# Shaping a nanobody against ArsD

The target is ArsD, an arsenical resistance operon repressor from Bacillota: MENQTKTKIIVYGLKNDAPAQSGGCGCGPEGCGPQATMGEMYDEMVADLSGKMDNLEFEFIDVMENDLDDESEVVDLMKKEFPIPYVQINDKLRFYGGISSQAIYNDITKA

Our starting nanobody is: DVQLQASGGGSVQAGGSLRLSCVASQNVSNFLGIGWYRQVPGSQRERVALILQAVIFYAGSVEGRFTISRDNAKNSIYLQMNNLKPEDSAVYYCRANLGRDYWGQGTQVTVSS

Backbone model:
Amino acid sequence: MENQTKTKIIVYGLKNDAPAQSGGCGCGPEGCGPQATMGEMYDEMVADLSGKMDNLEFEFIDVMENDLDDESEVVDLMKKEFPIPYVQINDKLRFYGGISSQAIYNDITKA
Amino acid sequence: DVQLQASGGGSVQAGGSLRLSCVASQNVSNFLGIGWYRQVPGSQRERVALILQAVIFYAGSVEGRFTISRDNAKNSIYLQMNNLKPEDSAVYYCRANLGRDYWGQGTQVTVSS
């Protein structure tokens, strides 16, 4: 029997669109040019965390391509206009408005 | 449940304009996401425009030419299409998401060169 409980990281967003808020890219005073899409930000997070940690599962859920009826917290936050992307770790929504590998790493390693 | 009725398609010369309409059976302000998609035979359906959480997203190929809007009083969603090109010819579908997806029937847009 597999003996490892995997940490499940689910990002909710729009795969082919950049976040509405551009402040998380770190581009300095000139701002970001064309922003990475949420899917690209997700892929970058996956690559970074996979290099640092084992026992991770990743999923990207495009909120316009998937049925969300069973994710009441996600839908509730969307109705309250909290900005996507959302990061859910082990079925708990932990972050919104961006995807930060460092924030996710700290959350997972800080039990 | 939710019914969407798309209309406004037709034939137009290149450079012309059309306005697509989509009437919803319930208040459009209740939807999490509202958008327009198009499909050419033999291709995958592509998103043209989306309103999600009061933010508007456009496909790069239509930005500056197409405008999505909504009129809550009329429970309607619009796509104003200006400077139409032959490559804009497709069946256009409106879509609404209220945690679940709802699709309208398509309306054909044909742009002649």
């Amino acid at each position: 029997m597999e003996n490892q409980t995997k940490t499940k990281i689910i990002v909710y967003g729009l795969k082919n669109d950049a976040p509405a808020q551009s402040g998380g890219c770190g581009c300095g005073p000139e701002g970001c040019g064309p922003q990475a899409t949420m899917g690209e930000m997700y892929d970058e997070m996956v690559a970074d965390l996979s290099g640092k940690m084992d026992n991770l599962e990743f999923e990207f859920i495009d909120v316009m391509e998937n049925d969300l009826d069973d994710e009441s917290e996600v839908v509730d936050l969307m109705k309250k206009e909290f900005p996507i992307p959302y990061v859910q770790i082990n079925d708990k929504l932990r972050f919104y408005g961006g995807i930060s590998s460092q924030a996710i790493y700290n959350d997972i390693t800080k039990a | 449940d939710v019914q969407l009725q798309a209309s406004g398609g037709g034939s137009v010369q290149a450079g012309g304009s059309l306005r697509l309409s989509c009437v919803a059976s319930q208040n459009v302000s209740n939807f999490l996401g509202i958008g327009w998609y198009r499909q050419v035979p033999g291709s995958q359906r592509e998103r043209v425009a989306l309103i999600l959480q009061a933010v508007i997203f456009y496909a790069g190929s239509v930005e500056g030419r197409f405008t999505i809007s909504r009129d809550n009083a009329k429970n309607s969603i619009y796509l104003q299409m200006n400077n139409l090109k032959p490559e804009d010819s497709a069946v256009y579908y409106c879509r609404a998401n209220l945690g679940r997806d709802y699709w309208g029937q398509g309306t054909q847009v044909t742009v002649s060169s």

The site is mostly loops, with some helix and strand. It mixes hydrophobic target residues, such as L14, M64 and M78, with acidic ones, such as D17, E65, D67 and D70.

Every structure here comes from a model, and every effect on binding is predicted from those structures rather than measured. Numbering runs sequentially along each chain, without an antibody scheme. Mutations are always in the nanobody, and each variant is compared with the parent sequence, the best design so far. At the outset, the model cannot place the nanobody on ArsD with confidence.

## Across the three CDRs

We begin in CDR2 with L52I/Q53N, which is predicted to leave binding about the same. One side chain moves its branch and the other shortens, but the binding mode stays uncertain, and we keep the parent sequence.

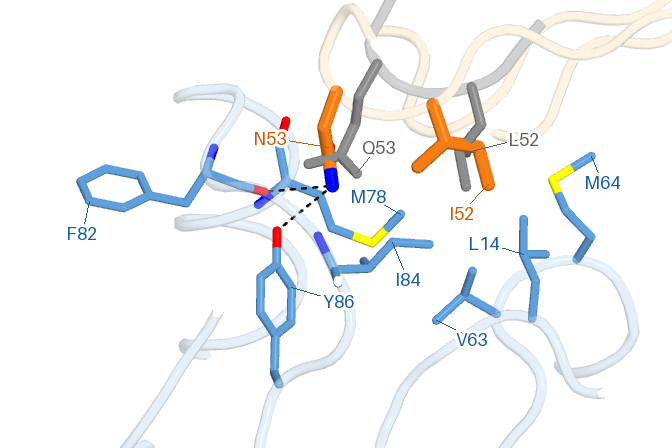
L52I/Q53N near target L14, M64 and M78, with old side chains in gray, new ones in orange and target residues in blue. Throughout, dashed lines are the polar contacts of just the one model drawn; the text follows the consensus of the predictions, so the two can differ.

In CDR3, R95I/G99Q is predicted to weaken binding. It gives up a positive charge and a flexible glycine, though with no dependable structure we cannot say which matters.

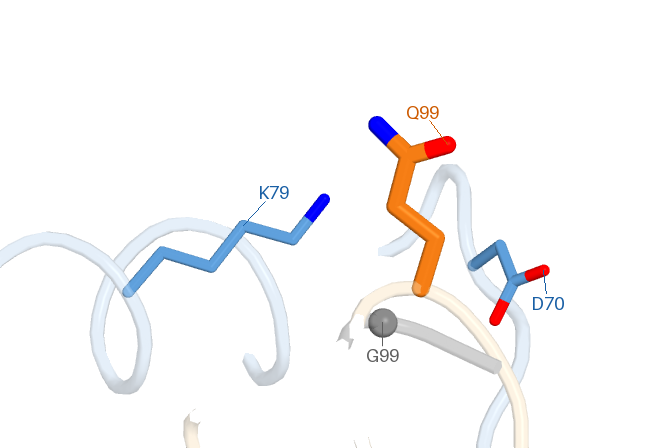
G99Q near target D70 and K79, with the old binder laid onto the new pose.

L32Y/L50F, in CDR1 and CDR2, makes little predicted difference. Two aromatic rings replace leucines, the placement remains unresolved, and neither is kept.

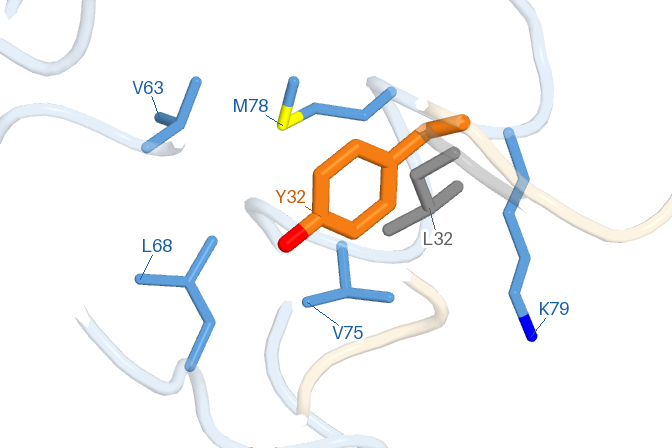
L32Y near target V75, M78 and K79.

The CDR2 pair L50D/F57Y is expected to give a weaker binder. An added carboxylate may suit this acidic target poorly, but we have no reliable contacts to check.

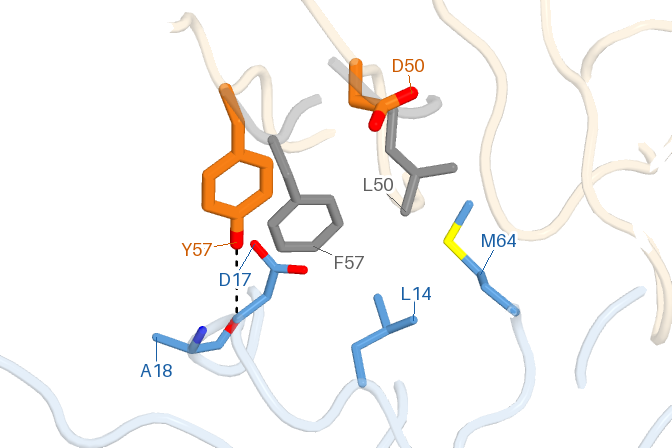
L50D/F57Y near target L14, D17 and M64.

F57V/D101G is predicted to bind more tightly, and it becomes the parent sequence. We now have a credible complex: V57 in CDR2 rests against target D17, and the backbone of G101 in CDR3 hydrogen-bonds to target D67. Removing an aspartate beside another aspartate plausibly relieves repulsion, although either mutation could contribute.

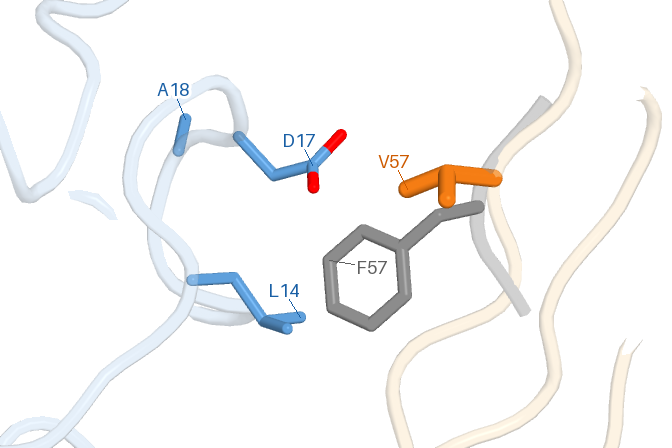
F57V near target L14, D17 and A18.

Back in CDR1, L32F/G33P is a predicted loss. In the parent, L32 lies against V75, M78 and K79 of a target helix, while G33 grazes target M64. The variant has no well-defined placement, perhaps because the ring is too bulky or proline constrains the loop.

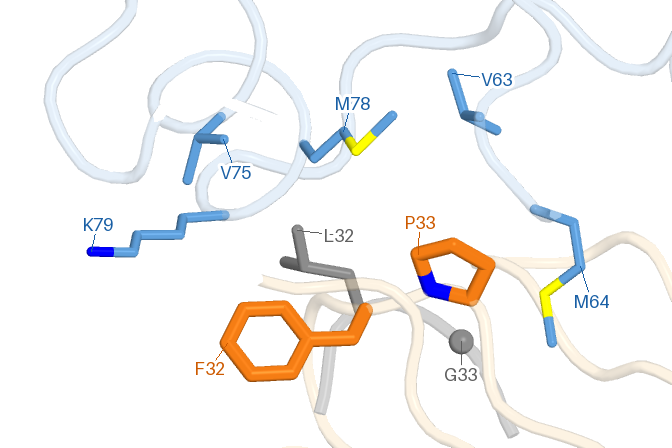
L32F/G33P near target M64, V75, M78 and K79.

G99M/G101R is predicted to be harmful. Both CDR3 glycines hydrogen-bond through their main chain, G99 to the backbone of target L68 and G101 to target D67. With them replaced, the model loses confidence in the complex. Arginine looks attractive beside acids, but this loop may need glycine's small size and flexibility.

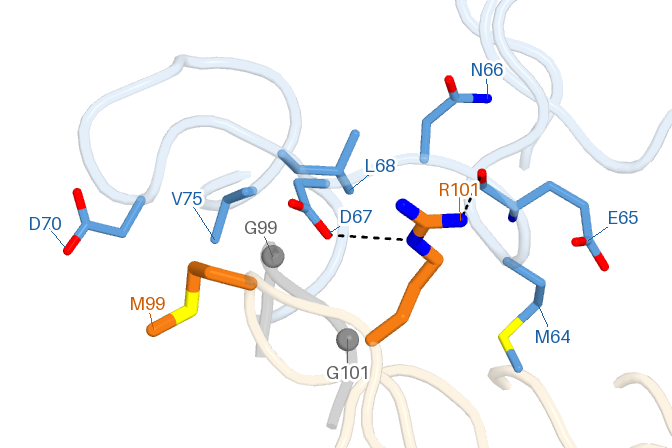
G99M/G101R near target D67, L68 and D70.

## Around the target's L14 and M64

With L50I/L52D, the predicted loss is large. Both CDR2 leucines touch target L14, and L50 also reaches target M64; the variant no longer settles into a reliable position. The aspartate is the likelier cause, since burying a charge against hydrocarbon costs hydration.

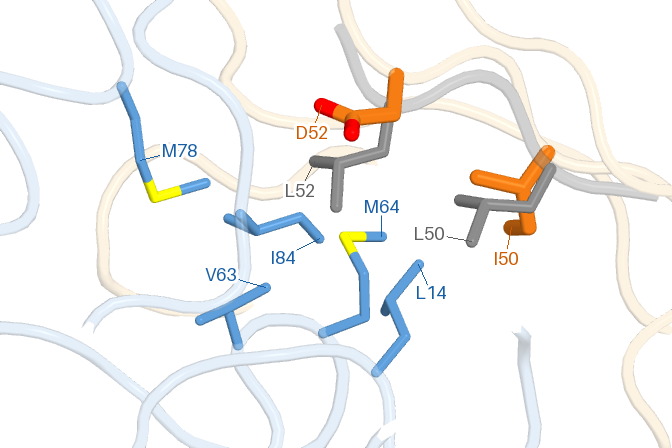
L50I/L52D near target L14 and M64, with the variant laid onto the earlier design's pose.

V57Y alone is predicted to strengthen binding, and we carry it forward. Valine reaches only target D17, whereas tyrosine also covers target L14, probably burying more nonpolar surface. Elsewhere, framework Y37 gains packing against target E65, and binder L32 loses target V75. Notice that tyrosine appeared here earlier, in an unfavorable pair on a different background: a pair's result need not describe each member.

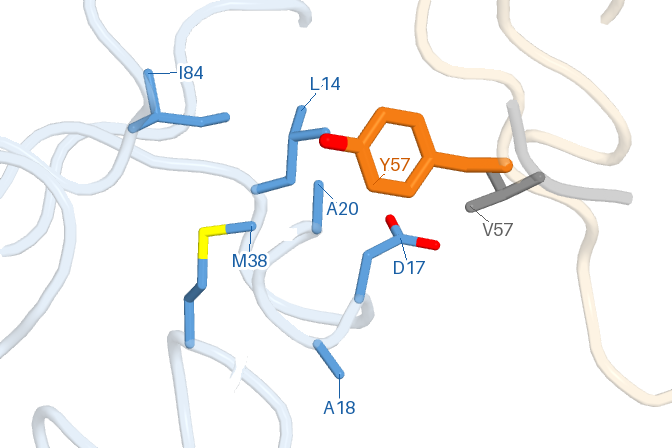
V57Y near target L14, D17 and A18.

Y58F/R95G is predicted to bind more weakly. Position 58 in CDR2 only brushes target D17 with either ring. R95, however, lies along target M64 and hydrogen-bonds to its backbone, and glycine keeps almost none of that, which probably explains the loss. Binder Y37 also lets go of target E65, and new contacts, including a salt bridge from binder R45 to E65, evidently do not compensate.

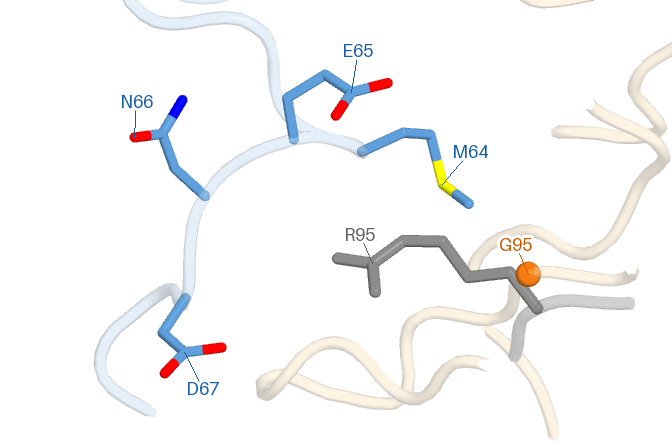
R95G near target M64, E65 and D67.

## The target's M78 and the neighboring loops

L32V/Q53V brings a predicted gain and becomes the parent sequence. V32 keeps leucine's contacts with target M78 and K79. V53 trades glutamine's hydrogen bonds to the backbone of target M78 and F82 for packing against M78 and E81. Binder L52 now reaches target V63 and M78, and binder G99 bonds to target D70, although binder Y37 loses target E65. Smaller side chains may let the loops seat more closely, but we cannot credit either valine alone.

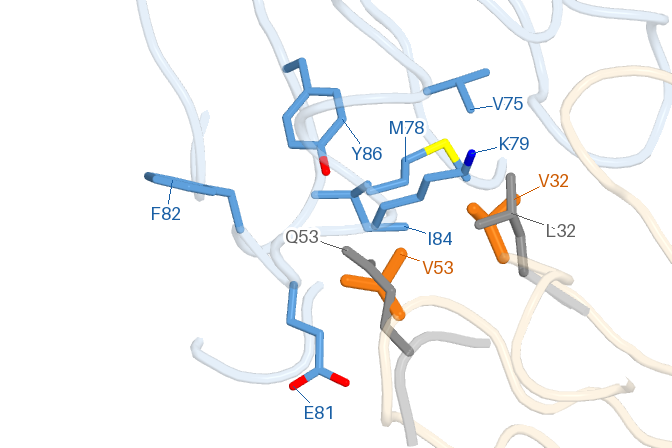
L32V/Q53V near target M78, K79, E81 and F82.

Y57M/R95F is expected to be a much weaker binder. It removes the ring lying on target L14 and D17 along with the arginine bonded to target M64, and the model can no longer position the nanobody convincingly. Phenylalanine offers bulk, but its side chain cannot donate that hydrogen bond.

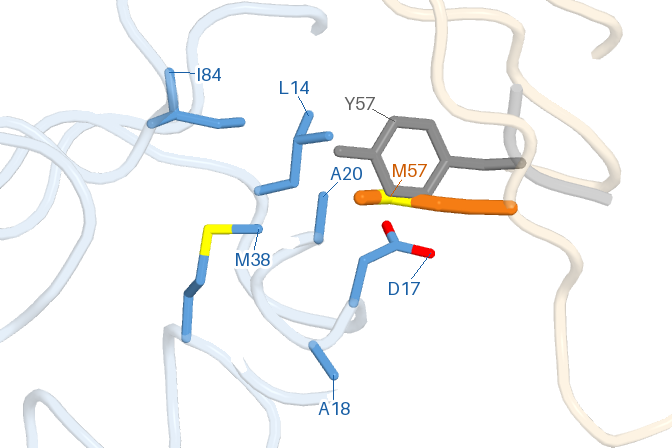
Y57M near target L14, D17 and M38.

V32T is predicted to be harmless, with no gain, so valine stays. Threonine has a similar shape and holds target M78 while losing K79. That lysine contact seems dispensable.

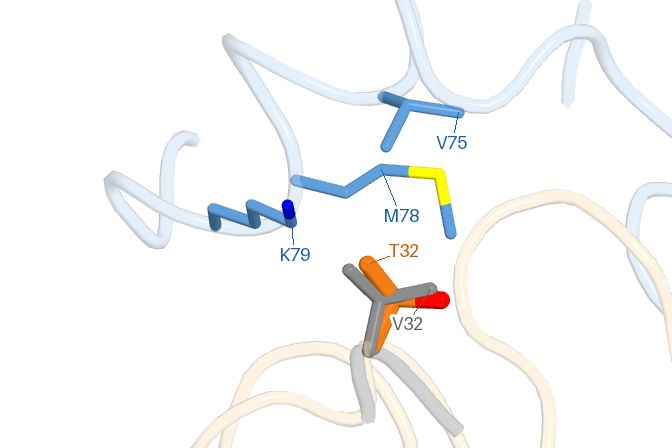
V32T near target V75, M78 and K79.

V53N/Y57F is predicted to bind far more weakly. Yet N53 still touches target M78 and E81, and F57 still touches target L14 and D17, so the contacts do not explain it. A polar amide beside methionine could be costly, as could losing the tyrosine hydroxyl.

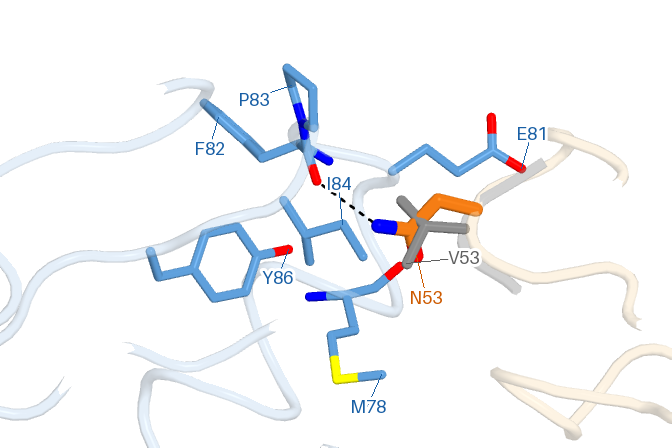
V53N near target M78, E81 and F82.

For V32I/R100E, we also see a large predicted loss. I32 keeps target M78 but not K79. In CDR3, R100 packs against target D67 and makes main-chain hydrogen bonds with target L68 and D70. Glutamate loses these and puts a negative charge beside D67, while binder G99 loses its bond to D70. Repulsion is a reasonable explanation, though isoleucine may share the blame.

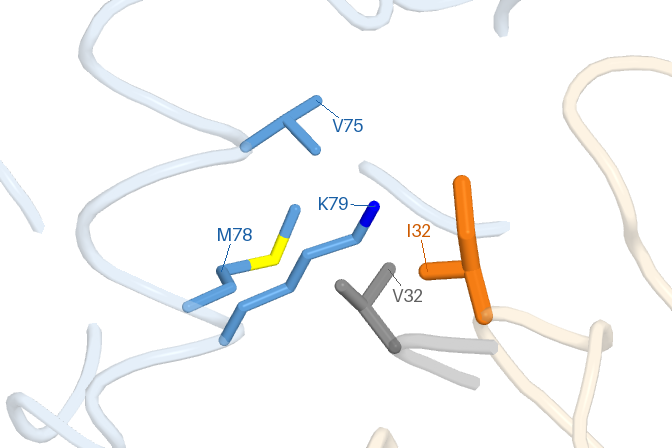
V32I near target V75, M78 and K79.

## CDR2 and the surrounding contacts

L50G/L52I is predicted to be helpful, and both mutations enter the parent sequence. Glycine gives up leucine's contacts with target L14 and M64; I52 keeps those two but releases target V63 and M78. Meanwhile, binder Y37 and R95 gain hydrogen bonds to the backbone of target M64 and N66, respectively, and binder Y57 reaches target M38. Removing bulk may let the neighbors fit better.

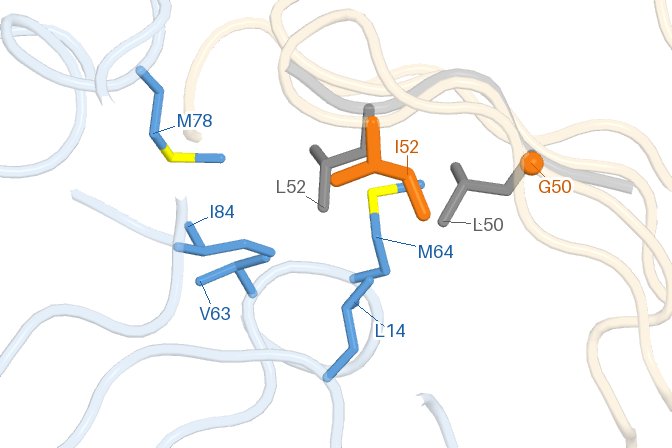
L50G/L52I near target L14, V63, M64 and M78.

V53N/Y58N is predicted to weaken binding. N53 retains target E81 but loses M78, binder A54 slips off E81, and position 58 remains marginal. Framework R47 gains salt bridges to target D62 and E65 without rescuing the variant. Both unfavorable pairs with V53N hint that valine suits this spot better, though neither isolates it.

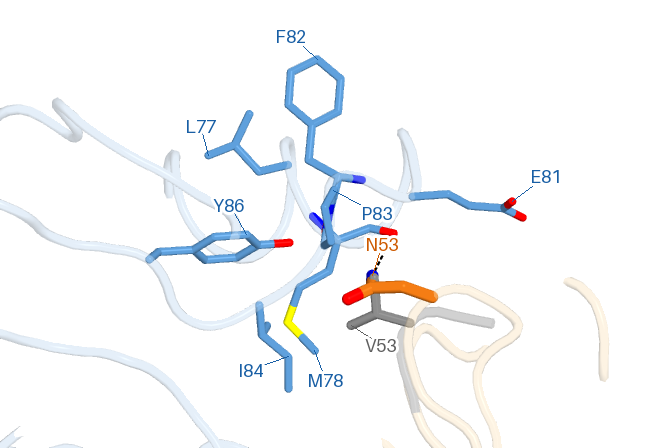
V53N near target M78, E81 and F82.

V55A leaves predicted binding essentially unchanged, and we keep valine. Shortening this CDR2 side chain nearly removes its contact with target A20, suggesting that this contact contributes little.

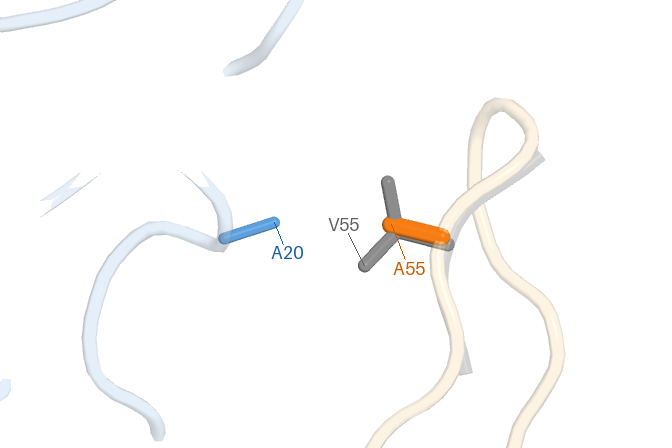
V55A beside target A20.

V32I/G101D is expected to be a far weaker binder. I32 again loses target K79. The restored aspartate loses the backbone hydrogen bond to target D67, and binder Y37 and R95 lose their bonds to the target backbone, despite a new salt bridge from R95 to target E65. An acid near D67 is again suspect, but so is isoleucine, which appears in both of these losses.

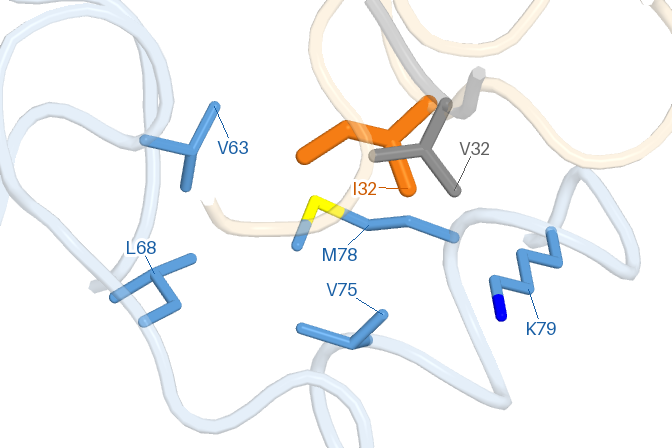
V32I near target V75, M78 and K79.

## The whole interface

The best design carries L32V/L50G/L52I/Q53V/F57Y/D101G, has a confidently modelled interface, and is predicted to bind far more tightly than the start.

Its sequence is: DVQLQASGGGSVQAGGSLRLSCVASQNVSNFVGIGWYRQVPGSQRERVAGIIVAVIYYAGSVEGRFTISRDNAKNSIYLQMNNLKPEDSAVYYCRANLGRGYWGQGTQVTVSS

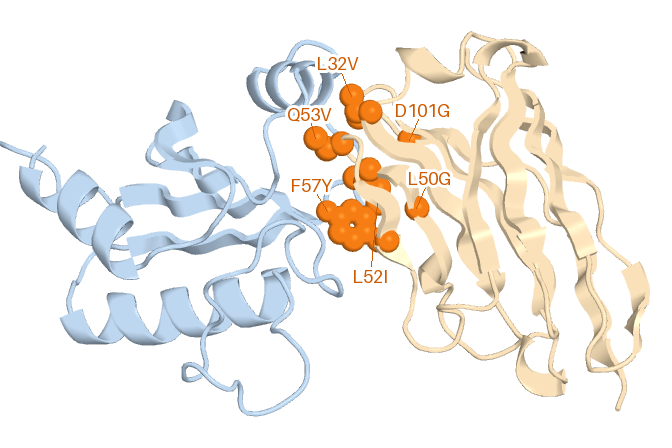
The final complex, with the target pale blue, the binder pale orange and side chains that differ from the start as orange spheres.

So what does ArsD want from a binder? Over its L14 and M64, the predictions favor an aliphatic side chain at binder position 52, with glycine at 50 alongside it. Tyrosine at 57 spans target L14, D17 and M38. Against target M78, they favor compact side chains: valine or threonine at 32, and valine at 53.

Along the target's acidic loop, they favor hydrogen bonds, many involving backbone. Binder R95 bonds to target M64 and N66 and forms a salt bridge with D67, supported by binder Y37 and N97 nearby. The binder's G99, R100 and G101 present their main chain to target D67, L68 and D70. Position 55, by contrast, tolerates trimming.

The predictions argue against acids at binder positions 50, 52, 100 and 101, replacing R95 or the CDR3 glycines, isoleucine at 32 and asparagine at 53. Those cautions all come from paired mutations, so each is an inference.